A binder to this site on an Acinetobacter POTRA domain-containing protein faced a mixed chemical problem. Its helices and strands presented phenylalanines, methionines and other hydrophobic side chains, right beside polar groups that would need new hydrogen-bond partners once water was displaced.

Target sequence: MNFKIISSSITTLLLSLSIPSYATELDDYLIQNQLIEQNYKIKDSKNLDDVLNALSDEDSRVLPVQIDQNTVIEKIRLYHDHIDLEGIITSENFKQFSDSMGKEKTQQFLMQGMLENCGLIFENEFQRRNPYYVKMKLSSAEKVYELKLKNDQCQF

Starting binder, a 124-residue nanobody: QVQLQQSGGGLVQAGGSLRLSCAASGRTSSIQLMGWFRQAPGKEREFVGGIISFDGSTTYADSVRGRFTISRDDAKATVYLQMNSLKPEDTAVYYCATDDGILNFLSSEDGDIWGQGTQVTVSS

Computed backbone of the complex, before any changes:
């Protein structure tokens, strides 16, 4: 996956079509190969996992990748029902804050950040139209934060 | 991009009070954390305290807990550090700082953003 995940469709904001459809090239490929239905419902989860495993292998070739100035993604695996992500938060300010405010408040802070980015996390329609979640393991210095966000917690 | 403008500071006798201000400009809606740090001569910079944007929660280093209070004015995008019962060991250059987003896929600029610093001197 590239850094922006949603590439060419973003540049067409002047057209009314840029809002009504969130389908990606991946959604289209999966429909064409009968892995998901026209309404994006999963049809063949076993073969879908094979395709997603191949995509995960391709994405893994460019890892680690800096997705913003303070976050590096080290691992990504895509499945028909979830995403596994591992990353590092490199901000010294975040480290100082998290050390001071404790793990529970830090988890709340990170979860709020994920909730504000639901569209980028669940970029494909098949990830929005089926039960789906992301598991994210984020490290900052010596501490590890494990987060789980279900797509039904998002507003698309 | 966020920019931070500091004000306040100066010379005060032990036991006195000062109020520091940190005004943010630019993309202030992206600010998630606002913190205060200080650096005394010959020492490493240390965390003083901070505030979380989404719920206004505050946290403080043990050395200042109970004496310093952080507050904010959302309309002015400004965070304040009220410093009471000041001690000579509080003498330092004080910096406000923020991150330019964490798990914010929209930021492509620099990492942490720092104010210019302001001197606080506490005389005995």
């Amino acid at each position: 996956m590239n850094f922006k995940i949603i590439s060419s469709s973003i540049t067409t904001l002047l057209l009314s079509l840029s809002i009504p459809s969130y389908a990606t090239e991946l959604d289209d490929y999966l429909i064409q190969n009968q892995l998901i239905e026209q309404n994006y419902k999963i049809k063949d989860s076993k073969n879908l996992d094979d395709v997603l495993n191949a995509l995960s292998d391709e994405d893994s070739r460019v890892l680690p990748v800096q997705i913003d100035q303070n976050t590096v993604i080290e691992k990504i695996r895509l499945y028909h029902d979830h995403i596994d992500l591992e990353g590092i938060i490199t901000s010294e300010n975040f480290k100082q804050f998290s050390d001071s405010m404790g793990k529970e408040k830090t988890q709340q802070f990170l979860m709020q950040g994920m909730l504000e980015n639901c569209g980028l996390i669940f970029e494909n329609e098949f990830q929005r139209r089926n039960p789906y979640y992301v598991k994210m393991k984020l490290s900052s210095a010596e501490k590890v934060y494990e987060l789980k966000l279900k797509n039904d917690q998002c507003q698309f | 991009q966020v920019q931070l403008q500091q004000s306040g500071g100066g010379l005060v006798q032990a036991g006195g009070s000062l109020r520091l201000s940190c005004a943010a400009s630019g993309r202030t809606s992206s600010i998630q954390l606002m913190g205060w740090f200080r650096q005394a001569p010959g020492k490493e910079r240390e965390f003083v305290g901070g505030i979380i944007s989404f719920d206004g929660s505050t946290t403080y280093a043990d050395s200042v807990r109970g004496r310093f209070t952080i507050s904010r004015d959302d309309a002015k995008a400004t965070v304040y550090l009220q410093m009471n019962s000041l001690k000579p060991e509080d003498t330092a250059v004080y910096y406000c700082a923020t991150d330019d987003g964490i798990l914010n896929f929209l930021s492509s600029e620099d990492g942490d953003i720092w104010g210019q610093g302001t001197q606080v001197t506490v005389s005995s």

All structures and binding effects here were predicted by computation, not measured in a laboratory. Residues are numbered sequentially along each chain, without an antibody scheme. Each trial altered the best binder so far, the template, and was compared with it.

Trial 1 made T59Y in CDR2, where threonine had hydrogen-bonded to target S100 and lain against S100 and M101. My read on the prediction was a probable gain in affinity, and T59Y entered the template. Tyrosine gave up the hydrogen bonds but extended its packing to target K105, suggesting that a broad ring covered this helical surface better.

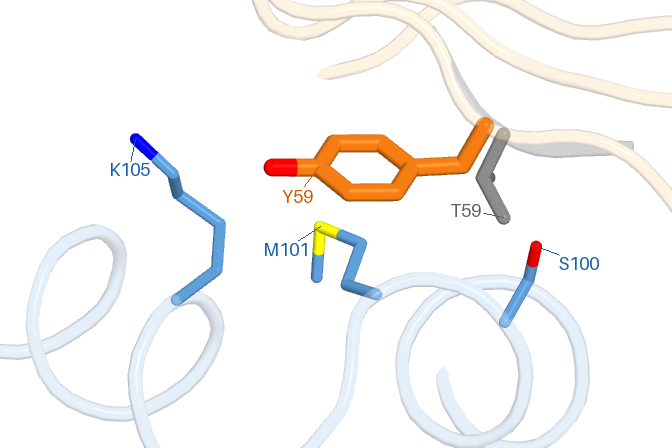
T59Y beside target S100, M101 and K105, with the old side chain gray, the new one orange and target residues blue. Dashes in these pictures mark polar contacts in a single prediction; the description keeps to bonds found in a majority of the models.

Trial 2 made G50D in CDR2, at a glycine that only grazed target F97. It was expected to weaken binding greatly and was discarded. No reliable complex emerged, perhaps because a carboxylate had neither room nor a polar partner beside that ring.

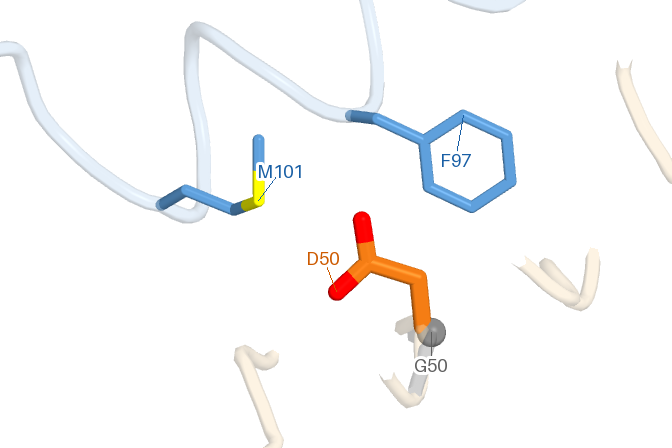
G50D, overlaid on the template's pose, with target F97 and M101.

Trial 3 made L106D in CDR3, where leucine had brushed target I67, D68 and Q69. As modelled, the binder may well have bound more avidly, and L106D was kept. Aspartate remained just as peripheral, while binder F37 gained packing against target F97 and binder L103 shifted from target G113 to M114. The aspartate's own contacts did not explain the gain.

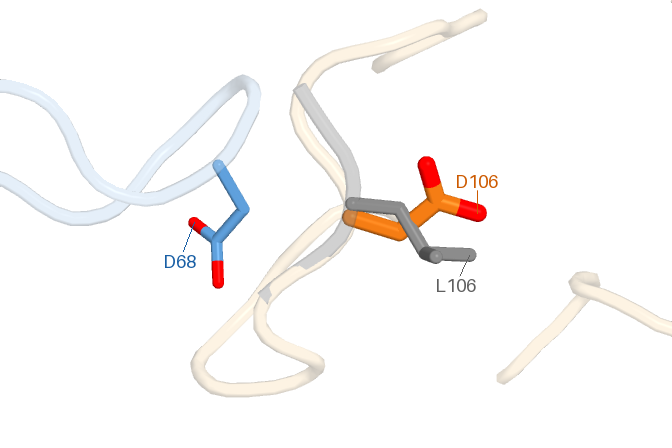
L106D beside target D68.

Trial 4 combined I102W+S107H+E109Y+D110Y in CDR3. Binder I102 had nestled against target I89, F94 and F109, while the other three lay by target Q69, with S107 and E109 making backbone hydrogen bonds to it. The set sharply weakened predicted binding and was dropped. Tryptophan lay instead against target T71, L110, M114, M136 and L138, and backbone bonds to Q69 and N70 disappeared. The bulky ring may have displaced the loop, though its effect was not isolated.

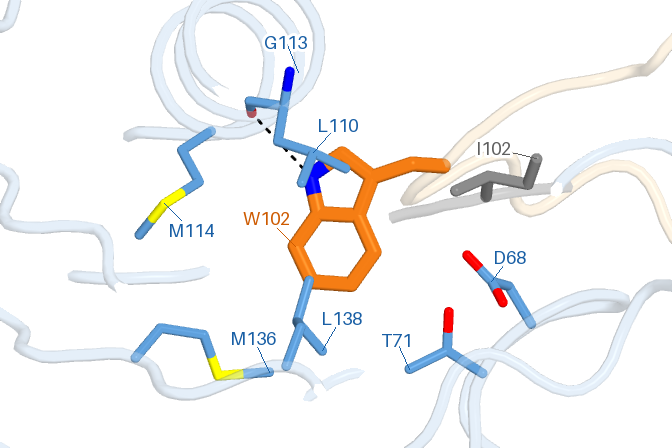
I102W among target T71, L110, M114, M136 and L138.

Trial 5 made D110Y alone, at an aspartate that scarcely reached target Q69. It appeared to impair computed binding, so the template stood. Position 110 gained a backbone hydrogen bond to target Q69 as binder E109 lost its own, an exchange that left the decline unexplained.

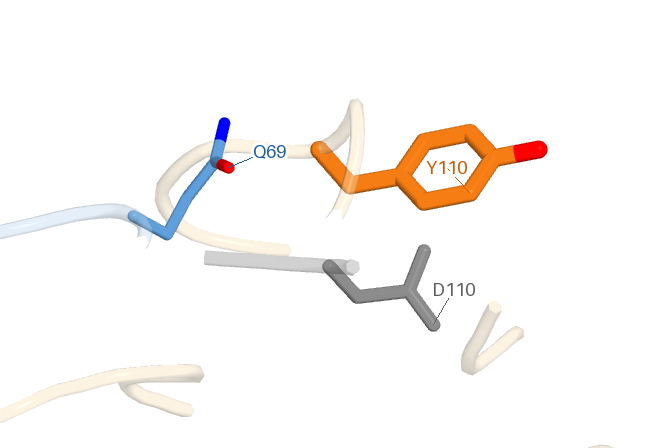
D110Y beside target Q69.

Trial 6 made Q32R in CDR1, where glutamine had rested on target F109. The prediction classed this mutant as affinity-reducing, and it was set aside. Arginine kept that packing and added a hydrogen bond to the same residue's backbone, but binder I102 lost target F109 and binder L103 lost target M114. Disturbed CDR3 packing possibly outweighed the new bond.

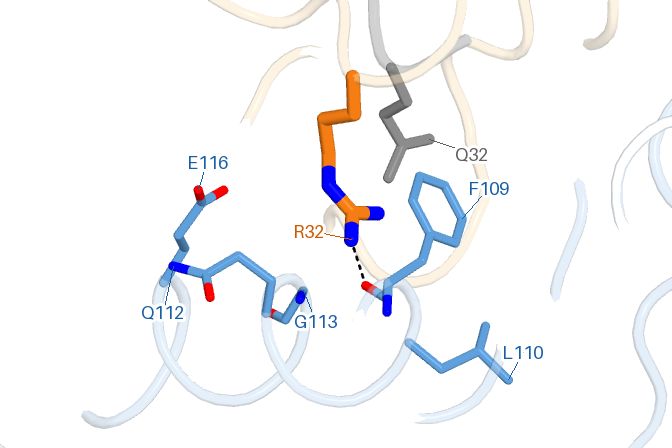
Q32R near target F109, Q112 and E116.

Trial 7 combined A97M+D99E+D110Y+G111Q in CDR3. Binder A97 had skimmed target N93 and F97, and binder D99 had contacted target S91, N93, F94 and F97. The other two had sat loosely by target Q69. I read the prediction as a probable gain in affinity, and all four joined the template. Methionine packed against target N93 and F97, glutamate hydrogen-bonded to S91 and N93, and binder Y110 and Q111 made backbone bonds to target Q69. Better filling and polar pairing plausibly helped, but no single substitution could be credited, and D110Y alone had been unfavorable.

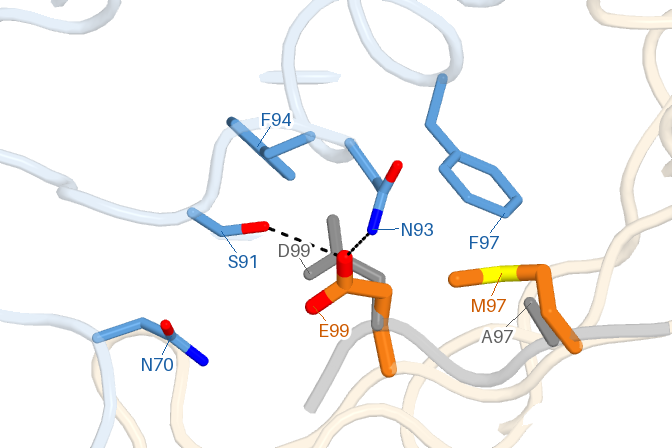
D99E and A97M with target S91, N93, F94 and F97.

Trial 8 spread L33S+I52L+D100E+L103K across all three CDRs. On the target, binder L33 had covered F94, F97 and F109, binder I52 had met M101, K105 and F109, and binder D100 had made a backbone bond to N70. Binder L103 had tucked against target L110, M114 and L138. The combination was expected to weaken binding severely and was not kept. The variant could not be placed with confidence. Shrinking one leucine and putting a charge in place of another were likely, though unseparated, causes.

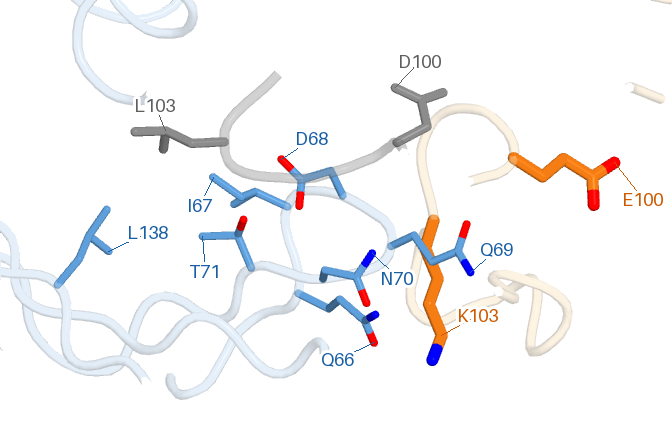
L103K and D100E, overlaid on the template's pose, with target D68, N70, T71 and L138.

Trial 9 combined F54M+Y59S+E99T+D106E. In CDR2, F54 had lain on target Q108, F109 and Q112, and Y59 on target S100, M101 and K105. In CDR3, E99 had bonded to target S91 and N93, while D106 was peripheral. By prediction, this binder may well have bound far less avidly, and the template stayed. Methionine retained phenylalanine's partners and position 106 remained marginal, but serine lost target K105 and threonine lost glutamate's hydrogen bonds. These losses may have added up.

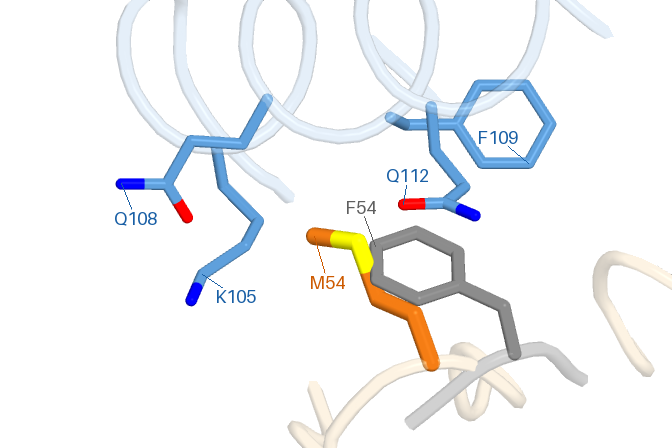
F54M with target K105, Q108, F109 and Q112.

Trial 10 combined L33F+I52S+Y59T+F105N. The first three positions had covered the target's helical surface from F94 to F109, while CDR3's F105 had packed against target I67, N117, L120 and I121. The set greatly weakened modelled binding and was rejected. No dependable pose was found, conceivably because several hydrophobic contacts were altered at once.

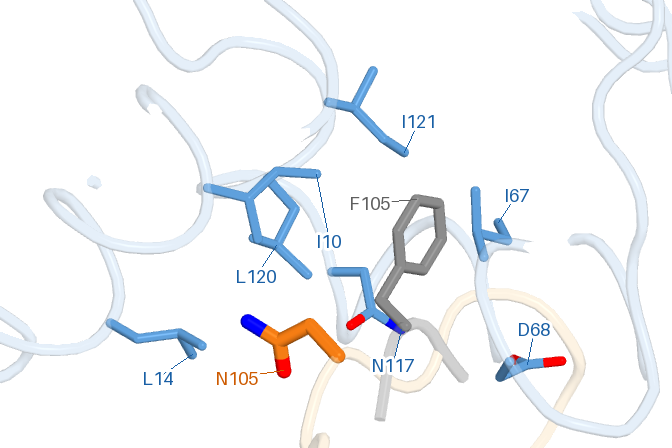
F105N with target I67, N117, L120 and I121.

Trial 11 made Y110H, where tyrosine had leaned on target Q69 and made a backbone bond to it. This appeared to have no real effect on predicted binding, and tyrosine stayed. Histidine preserved both interactions, although binder Q111 lost its bond to target Q69. Either ring seemed adequate here.

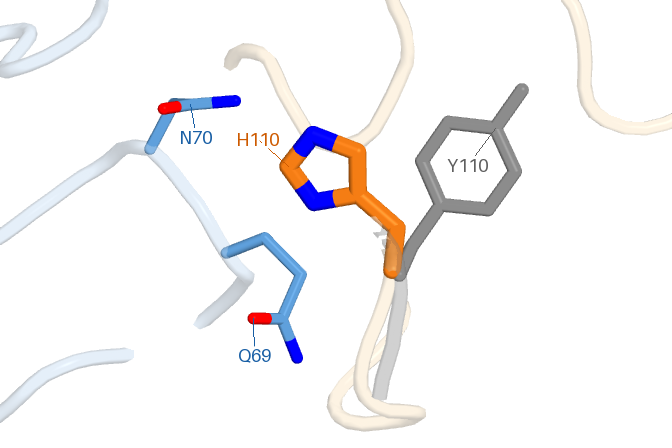
Y110H beside target Q69 and N70.

Trial 12 combined L33I+G35E+F105N+Y110R. In CDR1, L33 had covered the target's phenylalanine cluster and G35 had just reached target F97. In CDR3, F105 had occupied the patch around target L120, and Y110 had met target Q69. The mutant was computed to be strongly affinity-reducing and was discarded. It gave no trustworthy pose. As with G50D, an acid near target F97 was a suspect, but so was removing the binder's F105 ring.

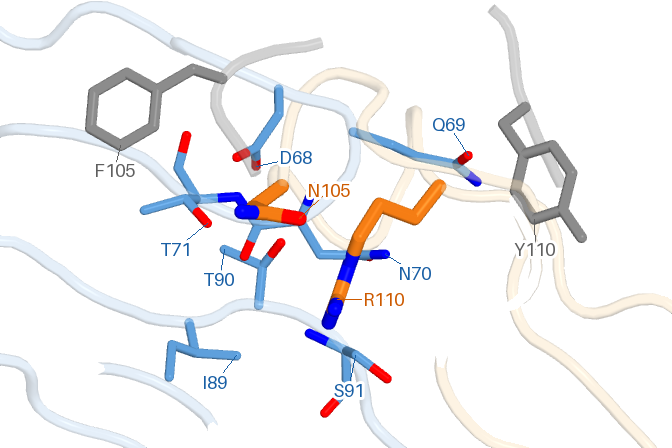
F105N and Y110R, overlaid on the template's pose, with target D68, Q69, N70 and I89.

Trial 13 made M34N in CDR1, at a methionine in glancing contact with target F97. My read on the prediction was probably no real difference, so methionine remained. Asparagine made equally little contact, suggesting that this side chain contributed little to the interface.

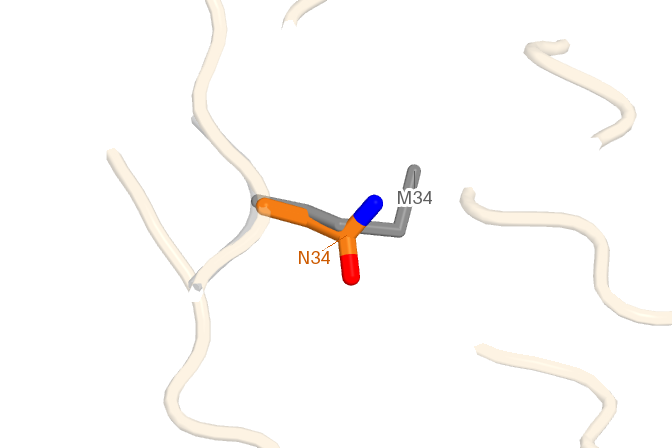
M34N, with no target residue near enough to be drawn.

Trial 14 made F105N alone, replacing the ring that had spanned target I67, N117, L120 and I121. It was expected to weaken binding and was not adopted. Asparagine retained only target L120, and the backbone bond to D68 vanished. A small amide presumably could not cover this largely hydrophobic patch. The loss was milder than in trials 10 and 12, implicating their other substitutions too.

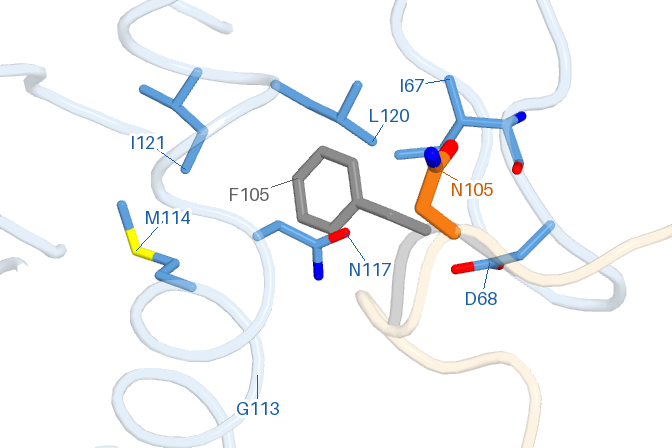
F105N among target I67, D68, N117, L120 and I121.

Trial 15 made N104Y in CDR3, where asparagine had made backbone hydrogen bonds to target D68 and N117. In the model, the binder may well have bound much less avidly, and the template held. Tyrosine packed against target G113 and N117 and bonded to E116, but lost the backbone bond to N117. Binder L33 and I102 also lost target F94 and I89, respectively, so accommodating the ring may have unsettled central packing.

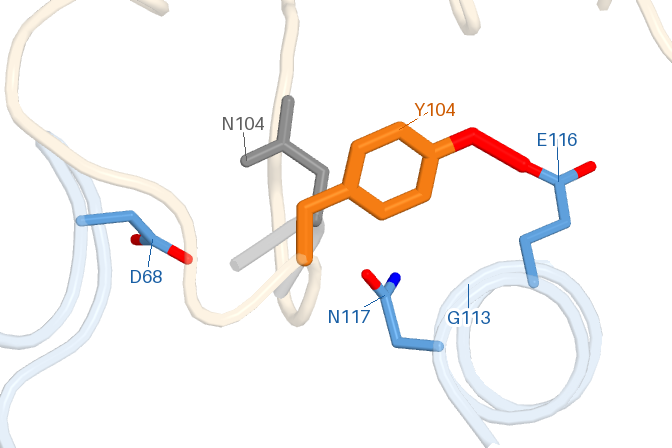
N104Y with target D68, G113, E116 and N117.

Trial 16 made Q32L, at the CDR1 glutamine lying on target F109. It weakened predicted binding by a wide margin and was dropped. Leucine hardly reached that ring, binder I52 also lost it, and binder L103 lost target M114. As with arginine, replacing glutamine seemed to disturb packing elsewhere.

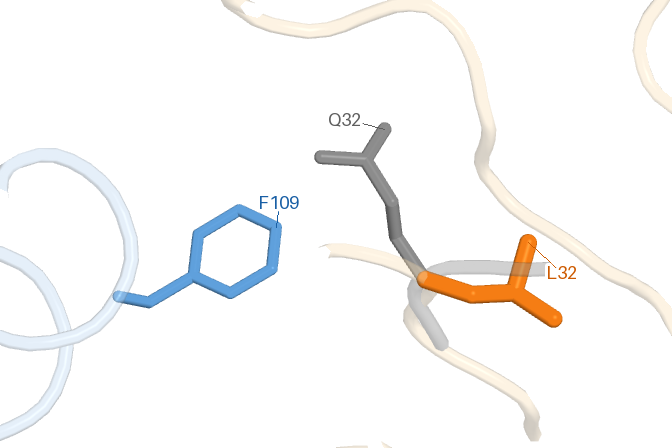
Q32L beside target F109.

The best design was the template from trial 7, carrying T59Y+A97M+D99E+L106D+D110Y+G111Q. It was predicted to bind far better than the starting nanobody, with a confidently modelled interface.

Final sequence: QVQLQQSGGGLVQAGGSLRLSCAASGRTSSIQLMGWFRQAPGKEREFVGGIISFDGSTYYADSVRGRFTISRDDAKATVYLQMNSLKPEDTAVYYCMTEDGILNFDSSEYQDIWGQGTQVTVSS

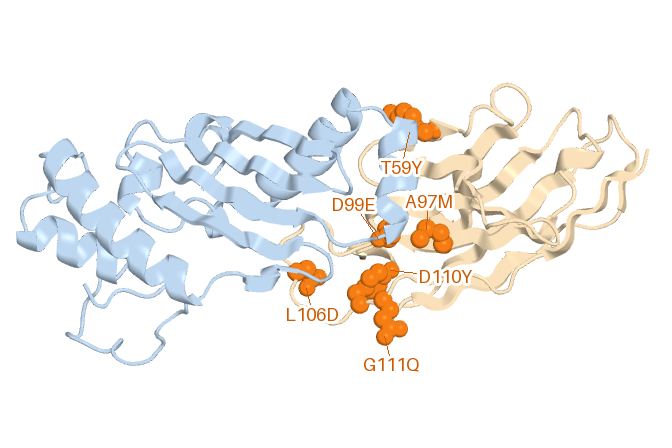
The final complex, with the target pale blue, the binder pale orange and side chains differing from the start as orange spheres.

Overall, the predictions favored a hydrophobic center, with binder L33, I52, F54 and I102 around target F109, binder L103 against target M114 and L138, and binder F105 against target I67 and I121. Of these, only F105 was tested alone. Around that center they favored a binder with tyrosine at 59, glutamine at 32, asparagine at 104 and aspartate at 106. Binder M97, E99, Y110 and Q111 were favored as a group, in a CDR3 that made backbone hydrogen bonds along target D68 to T71. The predictions tolerated binder H110 and N34, but disfavored an acid at binder position 50, a bulky ring at 104, and combinations that shrank, charged or greatly enlarged the central hydrophobic side chains.